The target was the bacterial hydrogenase maturation factor HypA.

Target sequence: MHELPVTQGILSVAIEAAEQAGGRRIVAIDLVIGTLSSIVDDSVQFYFDILSRGTLADGAVLRFRREPAILVCWDCDYRTQVVAPLPALCSACGSTRLILRDGQEFFVEAIEIEEPPPEESNNESSSRQGNSGEQ

Starting binder sequence: QRRILRLRIYIQFLSTFGNFRVKSANGNSYSVPKDVALKLLRKAANKDEKDGEVEFSFSDEVIKKFIAQQ

The two are predicted to dock like this:
Amino acid sequence: MHELPVTQGILSVAIEAAEQAGGRRIVAIDLVIGTLSSIVDDSVQFYFDILSRGTLADGAVLRFRREPAILVCWDCDYRTQVVAPLPALCSACGSTRLILRDGQEFFVEAIEIEEPPPEESNNESSSRQGNSGEQ
Amino acid sequence: QRRILRLRIYIQFLSTFGNFRVKSANGNSYSVPKDVALKLLRKAANKDEKDGEVEFSFSDEVIKKFIAQQ
């Protein structure tokens, strides 16, 4: 299976987008996988867990959504959702002229990142100074 | 505290062989190698931030220029 290159691609895109938006921690990645794709969710998860360590994506949650394929009959325009194995004939009219739409793609739908808190962290030095000034 | 920012990108990739598809702001699609897609995201994306969401977009002109420079 080729889930390793796919997972590397996901990670590269997510990190680059996060860096362009502020370079902060990635919390979640929403993935869409066509139901006719040979890509296996658990294999993507396995490689992601290994490859993401030490990156902005470390600890991020992968959310998988499967997108069904639509079979369209060219002769009668009948449409239905399908999974493998694909039918050879239109169930409505018996035509062999069938067109497959959707269900074969894989993409990052959205990425959620954590913004850093405002610079109130510098104010922690002021608070700590006040505390230490007693003793 | 922790704020979540949702990033919308218009980069898809074909599961076979790792090629990428970049969709322009006008909806046109361009198939490119991974390194070109990452360079577009790094150097050429327009970013519109609104209400906790950032939308990355690319003009056709920018995509075509990047491809032509390969």

All structures and binding effects described here were computed, and none was measured.

The first step changed binder leucine 38 to tyrosine, which was predicted to weaken binding greatly relative to the starting design. Leu38, on the binder's helix, had rested against target Ser12, Val13 and Glu16. The variant could not be placed reliably on the target, so a poor fit of the larger ring between the helices was only an inference. The starting design remained the current lead.

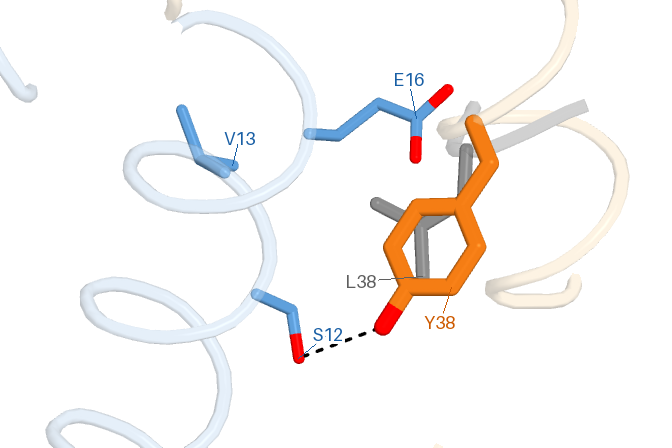
Binder leucine 38 to tyrosine, with the old side chain in gray, the new one in orange and target Ser12, Val13 and Glu16 in blue. Throughout, dashed lines are the polar contacts of just the one model drawn; the text follows the consensus of the predictions, so the two can differ.

With leucine 5 to arginine, leucine 7 to isoleucine and glutamine 12 to proline together, the modelled interface was far less stable. On the binder's first strand, Arg5 kept the leucine's contacts with target Ile113 and Glu115 and added a hydrogen bond to the backbone of target Ala21, while Ile7 no longer reached target Ala17. In the following loop, Pro12 still lay against target Phe107, but binder Phe13 lost its contact with target Val6 and its backbone bond to target Phe106. No single replacement could be blamed, and none was kept.

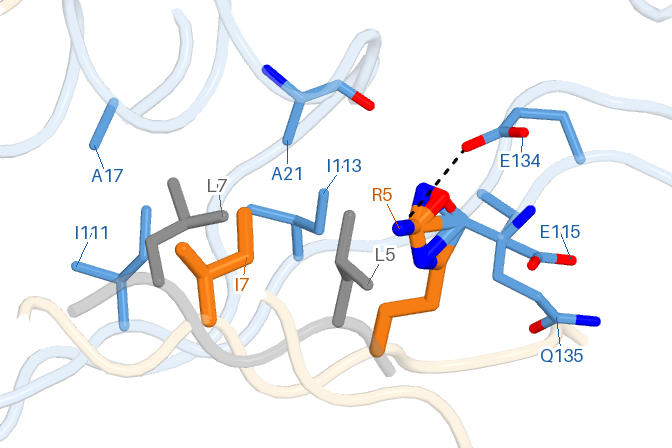
Binder leucine 5 to arginine and leucine 7 to isoleucine, near target Ala17, Ala21, Ile111, Ile113 and Glu115.

Changing binder lysine 34 to arginine left predicted binding level with the current lead. This helix position had only grazed target Gln8 and Ser12, and arginine formed a hydrogen bond to Ser12. Such a bond competes with water, which may explain why it added little. Lysine stayed.

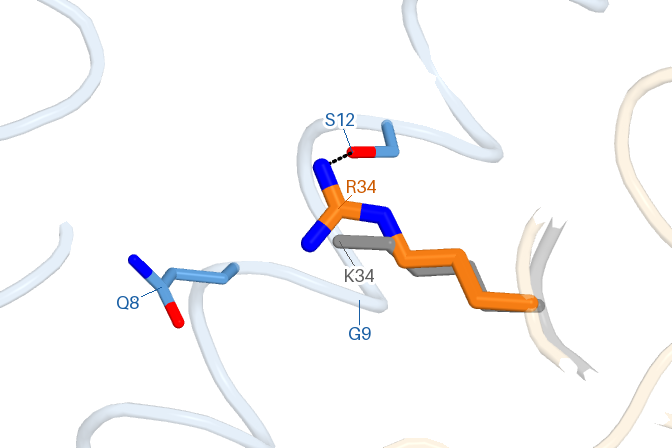
Binder lysine 34 to arginine, beside target Gln8, Gly9 and Ser12.

The glutamine 12 to lysine variant was predicted to associate far less readily than the current lead. Binder Gln12 had leaned on target Phe107, but the lysine variant gave no dependable model of the complex, so the contacts offered no explanation. It was dropped.

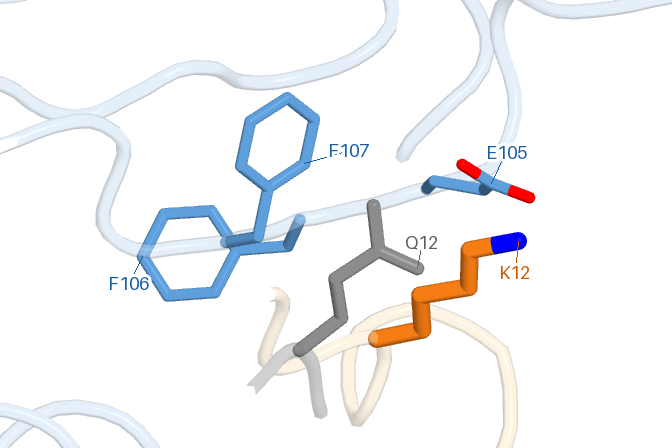
Binder glutamine 12 to lysine, laid onto the earlier design's pose near target Glu105, Phe106 and Phe107.

With leucine 7 to isoleucine and asparagine 46 to valine, the binder was expected to grip the target less well. Ile7 kept its packing on target Ala21, Ile111 and Ile113 and its backbone bond to Ile111, but again lost Ala17. Binder position 46 had no lasting target contact as either residue. Isoleucine branches closer to the backbone than leucine and may have filled this site less well, although the replacements were not separated. Both were discarded.

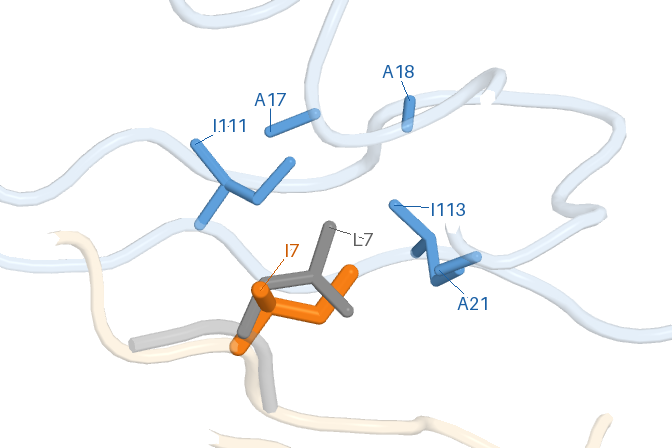
Binder leucine 7 to isoleucine, among target Ala17, Ala18, Ala21, Ile111 and Ile113.

Predicted binding deteriorated sharply after binder lysine 34 to phenylalanine. The light contact with target Gln8 and Ser12 gave way to a complex too uncertain to interpret. Since arginine had been tolerated, this polar spot plausibly suited a flexible, charged side chain better than a rigid ring. The current lead stood.

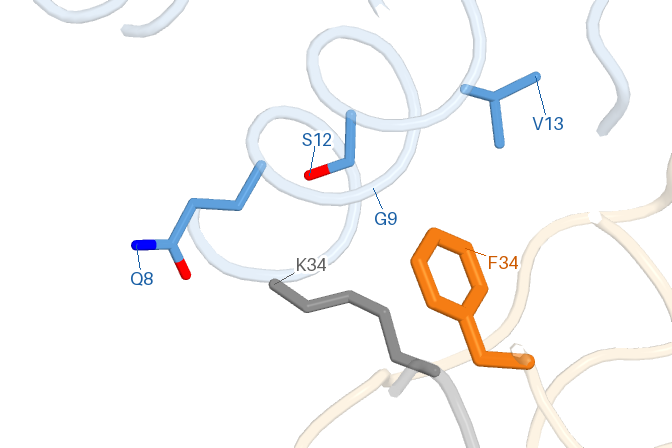
Binder lysine 34 to phenylalanine, near target Gln8, Gly9, Ser12 and Val13.

Arginine 6 to tyrosine with phenylalanine 13 to histidine was predicted to weaken binding. Binder Arg6 had formed salt bridges with target Asp30 and Glu112, whereas the uncharged tyrosine kept only the contact with target Ala110. His13 merely brushed target Pro5 and Val6 and lacked the backbone bond to target Phe106. The binder also slid, with its Gln1 replacing its Arg3 as the backbone partner of target Glu115. Either replacement could have caused the loss, and neither was retained.

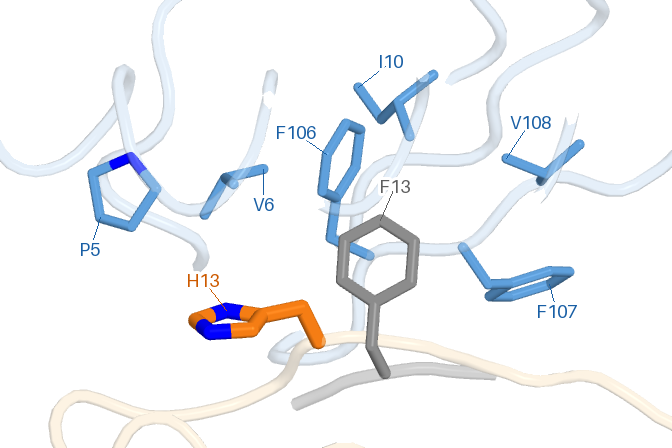
Binder phenylalanine 13 to histidine, near target Pro5, Val6, Ile10 and Phe106.

The modelled interface after leucine 7 to tryptophan and phenylalanine 13 to methionine was much less stable. Binder Leu7 had sat among target Ala17, Ala21, Ile111 and Ile113, and binder Phe13 against target Val6, but no trustworthy arrangement emerged for the variant. Tryptophan may have been too large for that groove, though methionine could also have contributed. The pair was set aside.

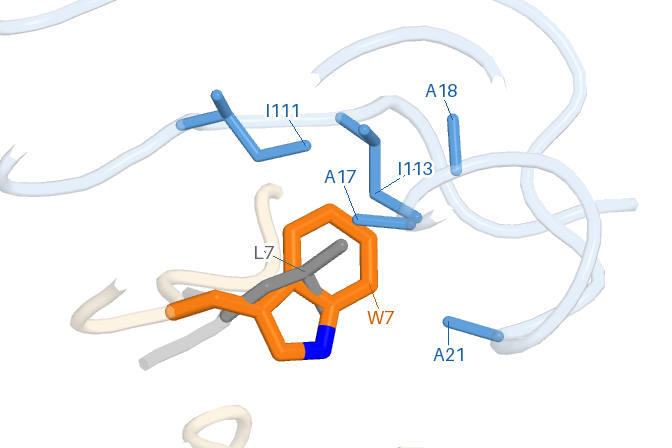
Binder leucine 7 to tryptophan, among target Ala17, Ala18, Ala21, Ile111 and Ile113.

Tyrosine 10 to glycine together with phenylalanine 13 to tyrosine raised predicted binding, and this variant became the current lead. Binder Tyr10 had made no consistent target contact, and Gly10 only skimmed target Phe106 and Phe107. Tyr13 lay lightly against target Val6, Ile39, Gln104 and Phe106. These faint contacts did not explain the gain. However, the strand pairing had moved by two residues, with binder Leu7 now bonded to the backbone of target Glu109 instead of Ile111. Glycine's flexibility may have eased that shift, but it was not tested alone.

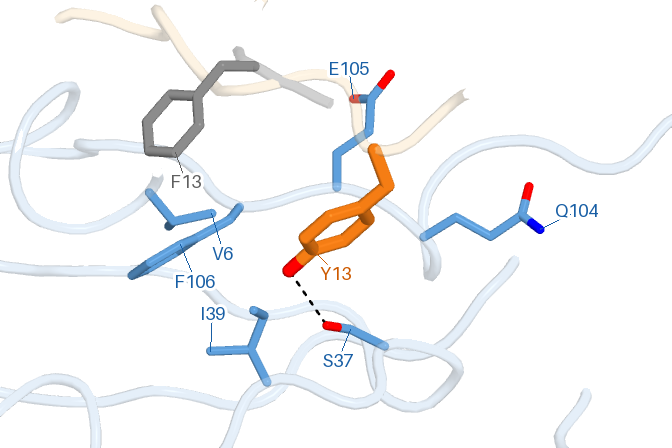
Binder phenylalanine 13 to tyrosine, with the old binder laid onto the new pose, near target Val6, Ser37, Ile39, Gln104 and Phe106.

A variant carrying lysine 34 to tyrosine and lysine 47 to arginine was predicted to associate much less readily than the current lead. Tyr34 kept the hydrogen bond that binder Lys34 now made to target Ser12 and added packing there. Binder Lys47 had hydrogen-bonded to both the side chain and backbone of target Gln20, which arginine hardly reached. Those lost bonds, or another ring at position 34, might have been responsible. Both lysines stayed.

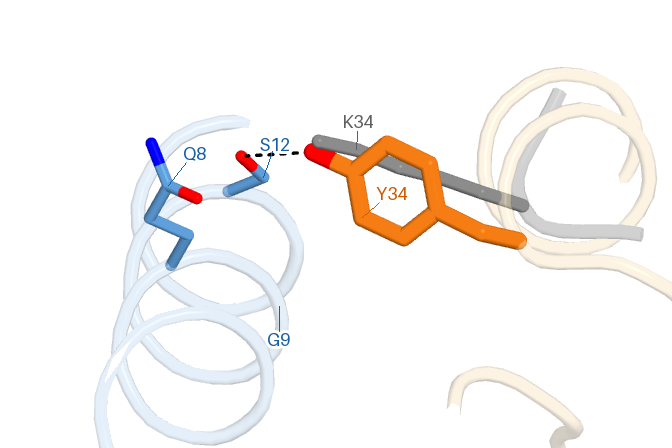
Binder lysine 34 to tyrosine, beside target Gln8, Gly9 and Ser12.

With leucine 7 to isoleucine alone, the binder was expected to hold the target less firmly. Leu7 had contacted target Ala17 and Ile111 while pairing with the backbone of Glu109. Ile7 returned to the earlier alignment, pairing with target Ile111 and lying against Ala21 and Ile113, and binder Arg21 lost its salt bridge to target Glu105. The slip back may have undone the previous gain, and leucine was kept.

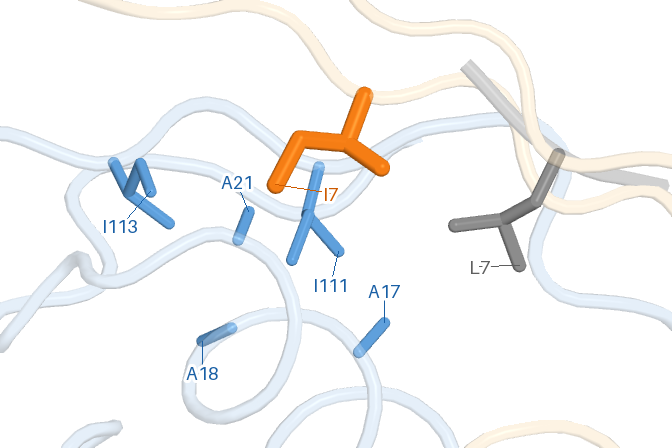
Binder leucine 7 to isoleucine, with the old binder laid onto the new pose, among target Ala17, Ala21, Ile111 and Ile113.

Predicted binding improved after glutamine 12 to proline, which entered the current lead. Binder Gln12 no longer had a persistent target contact, and proline only grazed target Val6. The gains lay elsewhere: binder Leu5 met target Ile111, binder Ile11 met target Val108, and binder Tyr13 hydrogen-bonded to the backbone of target Gln104, although the salt bridge from binder Arg21 was lost. Proline restricts the backbone and plausibly set the loop in a shape suited to the shifted strand, a context absent when it was tried earlier.

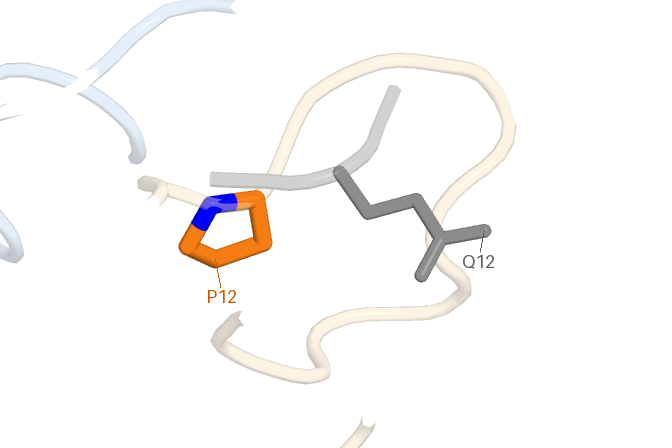
Binder glutamine 12 to proline, with no target residue close enough to be drawn.

Leucine 7 to isoleucine, isoleucine 11 to leucine and leucine 41 to isoleucine were together predicted to strengthen binding, and all were carried forward. Binder Leu11 kept its predecessor's contacts with target Val6, Gly9, Ile10 and Val108 and its backbone bond to Phe106, and added packing on Phe106 and Phe107. On the binder's helix, Ile41 reached target Ala17 as well as Val13 and Glu16. Ile7 lost packing on target Val108 and Ile111 but this time stayed paired with Glu109. Better hydrophobic filling at positions 11 and 41 may have outweighed that loss, though no replacement could be credited individually.

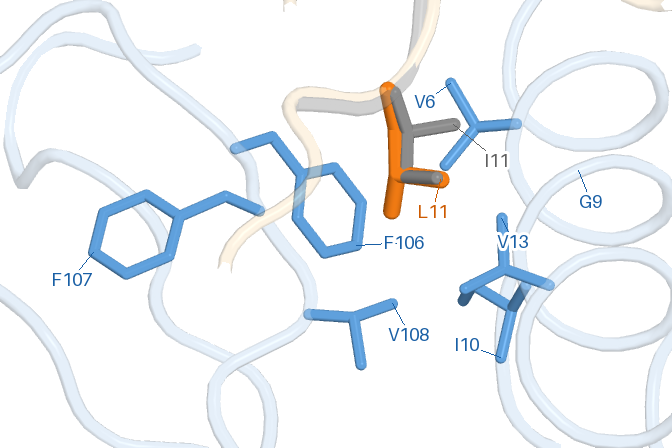
Binder isoleucine 11 to leucine, among target Val6, Gly9, Ile10, Phe106, Phe107 and Val108.

The modelled interface after leucine 5 to arginine was far less stable. Binder Leu5 now occupied the groove formed by target Ala17, Ala21, Ile111 and Ile113, where Leu7 had begun. Arginine sat outside it, forming a salt bridge with target Glu115 and a hydrogen bond to the backbone of target Ala21, and the strand reverted to its original alignment. The new polar contacts apparently could not compensate for removing leucine from a hydrophobic site, so Leu5 stayed.

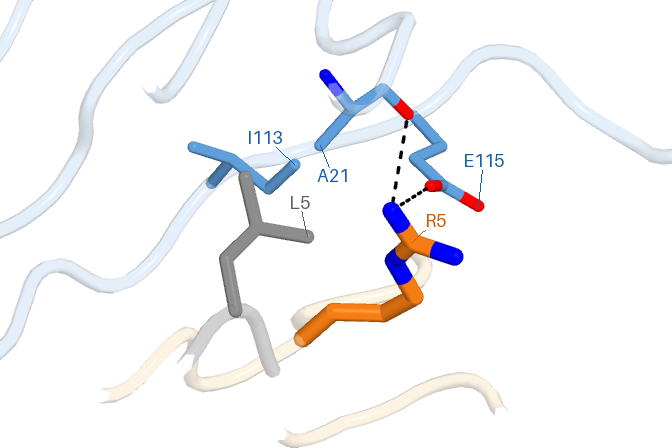
Binder leucine 5 to arginine, with the old binder laid onto the new pose, near target Ala21, Ile113 and Glu115.

Binder lysine 34 to arginine, tried in this newer background, again left predicted binding flat. Both side chains hydrogen-bonded to target Ser12, consistent with either long, basic residue serving equally well. The current lead was unchanged.

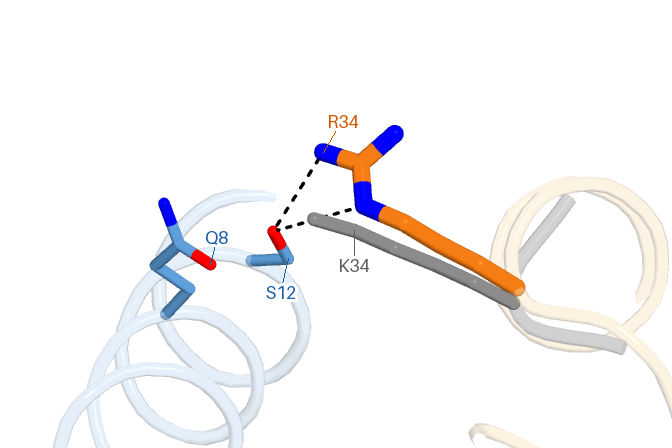
Binder lysine 34 to arginine, beside target Gln8 and Ser12.

The variant with isoleucine 4 to arginine, leucine 5 to arginine and asparagine 46 to valine was predicted to associate far less readily. Binder Arg4 exchanged packing on target Glu112 for a salt bridge to it, but came near the like-charged target Arg63. Val46 only brushed target Gln20. Arg5 again gave up the groove for target Glu115, and the strand slid back. Its large effect when tested alone made it the likeliest cause, and none of these replacements was kept.

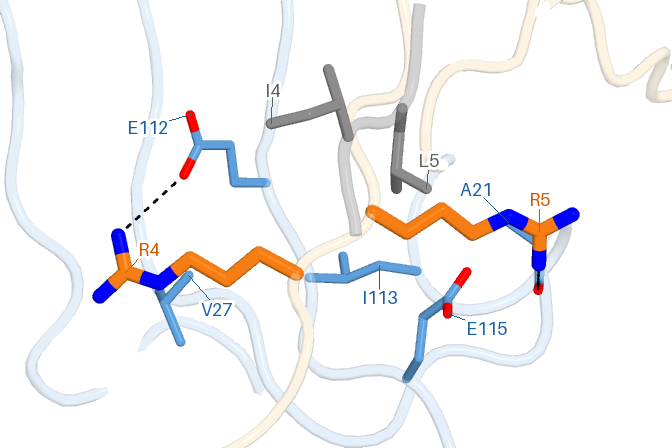
Binder isoleucine 4 to arginine and leucine 5 to arginine, with the old binder laid onto the new pose, near target Ala21, Val27, Glu112, Ile113 and Glu115.

With isoleucine 4 to arginine alone, the binder was expected to grip the target about as well as the current lead. Instead of resting on target Glu112, Arg4 lay against target Ala110 and formed a salt bridge with target Asp30, close to target Arg63. Attraction and repulsion may have roughly cancelled, and isoleucine was retained.

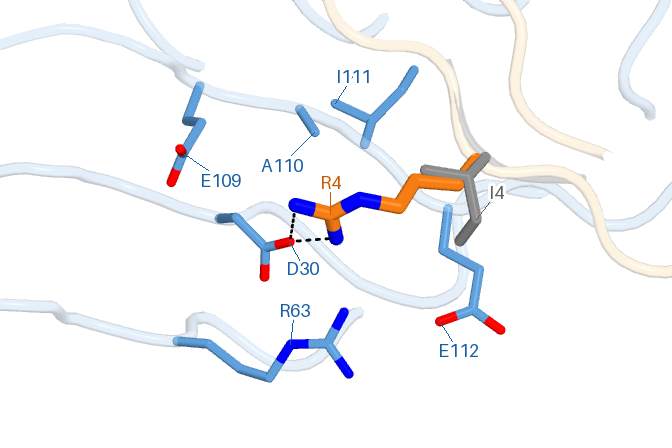
Binder isoleucine 4 to arginine, near target Asp30, Arg63, Ala110 and Glu112.

The best design overall, predicted to bind far better than the start and with a confidently modelled interface, combined leucine 7 to isoleucine, tyrosine 10 to glycine, isoleucine 11 to leucine, glutamine 12 to proline, phenylalanine 13 to tyrosine and leucine 41 to isoleucine.

Final binder sequence: QRRILRIRIGLPYLSTFGNFRVKSANGNSYSVPKDVALKLIRKAANKDEKDGEVEFSFSDEVIKKFIAQQ

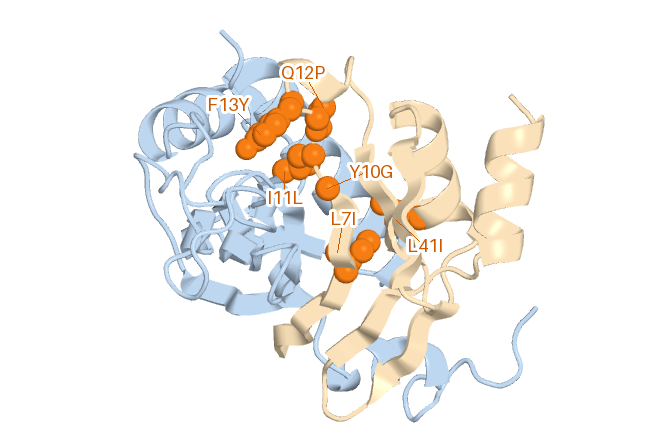
The whole final complex, with the target in pale blue, the binder in pale orange and the side chains that differ from the start as orange spheres.

The predictions favored a binder strand paired along the target from Phe106 to Glu115, in the alignment that put binder Leu5 into the groove of target Ala17, Ala21, Ile111 and Ile113. Binder Leu11 supplied another aliphatic anchor around target Val6, Ile10 and Val108. The favored loop had glycine just before that leucine and proline just after it, followed by Tyr13 hydrogen-bonding to target Ser37 and the backbone of Gln104.

Along the target's helix, the models favored hydrophobic cover of Gly9, Ser12, Val13 and Ala17 by binder Ile9, Phe20, Leu38, Ile41 and Phe56. Basic side chains suited the polar rim: binder Arg2, Arg3, Arg8 and Arg42 met target Glu112, Glu115, Glu105 and Glu16 respectively, Lys47 met target Gln20, and lysine or arginine at position 34 met target Ser12. The predictions argued against arginine at binder position 5, lysine at 12, aromatic rings at 34 or 38, and probably tryptophan at 7. They also disfavored replacements that let the strand slip back, including isoleucine at 7 when it was introduced alone, before the changes at positions 11, 12 and 41.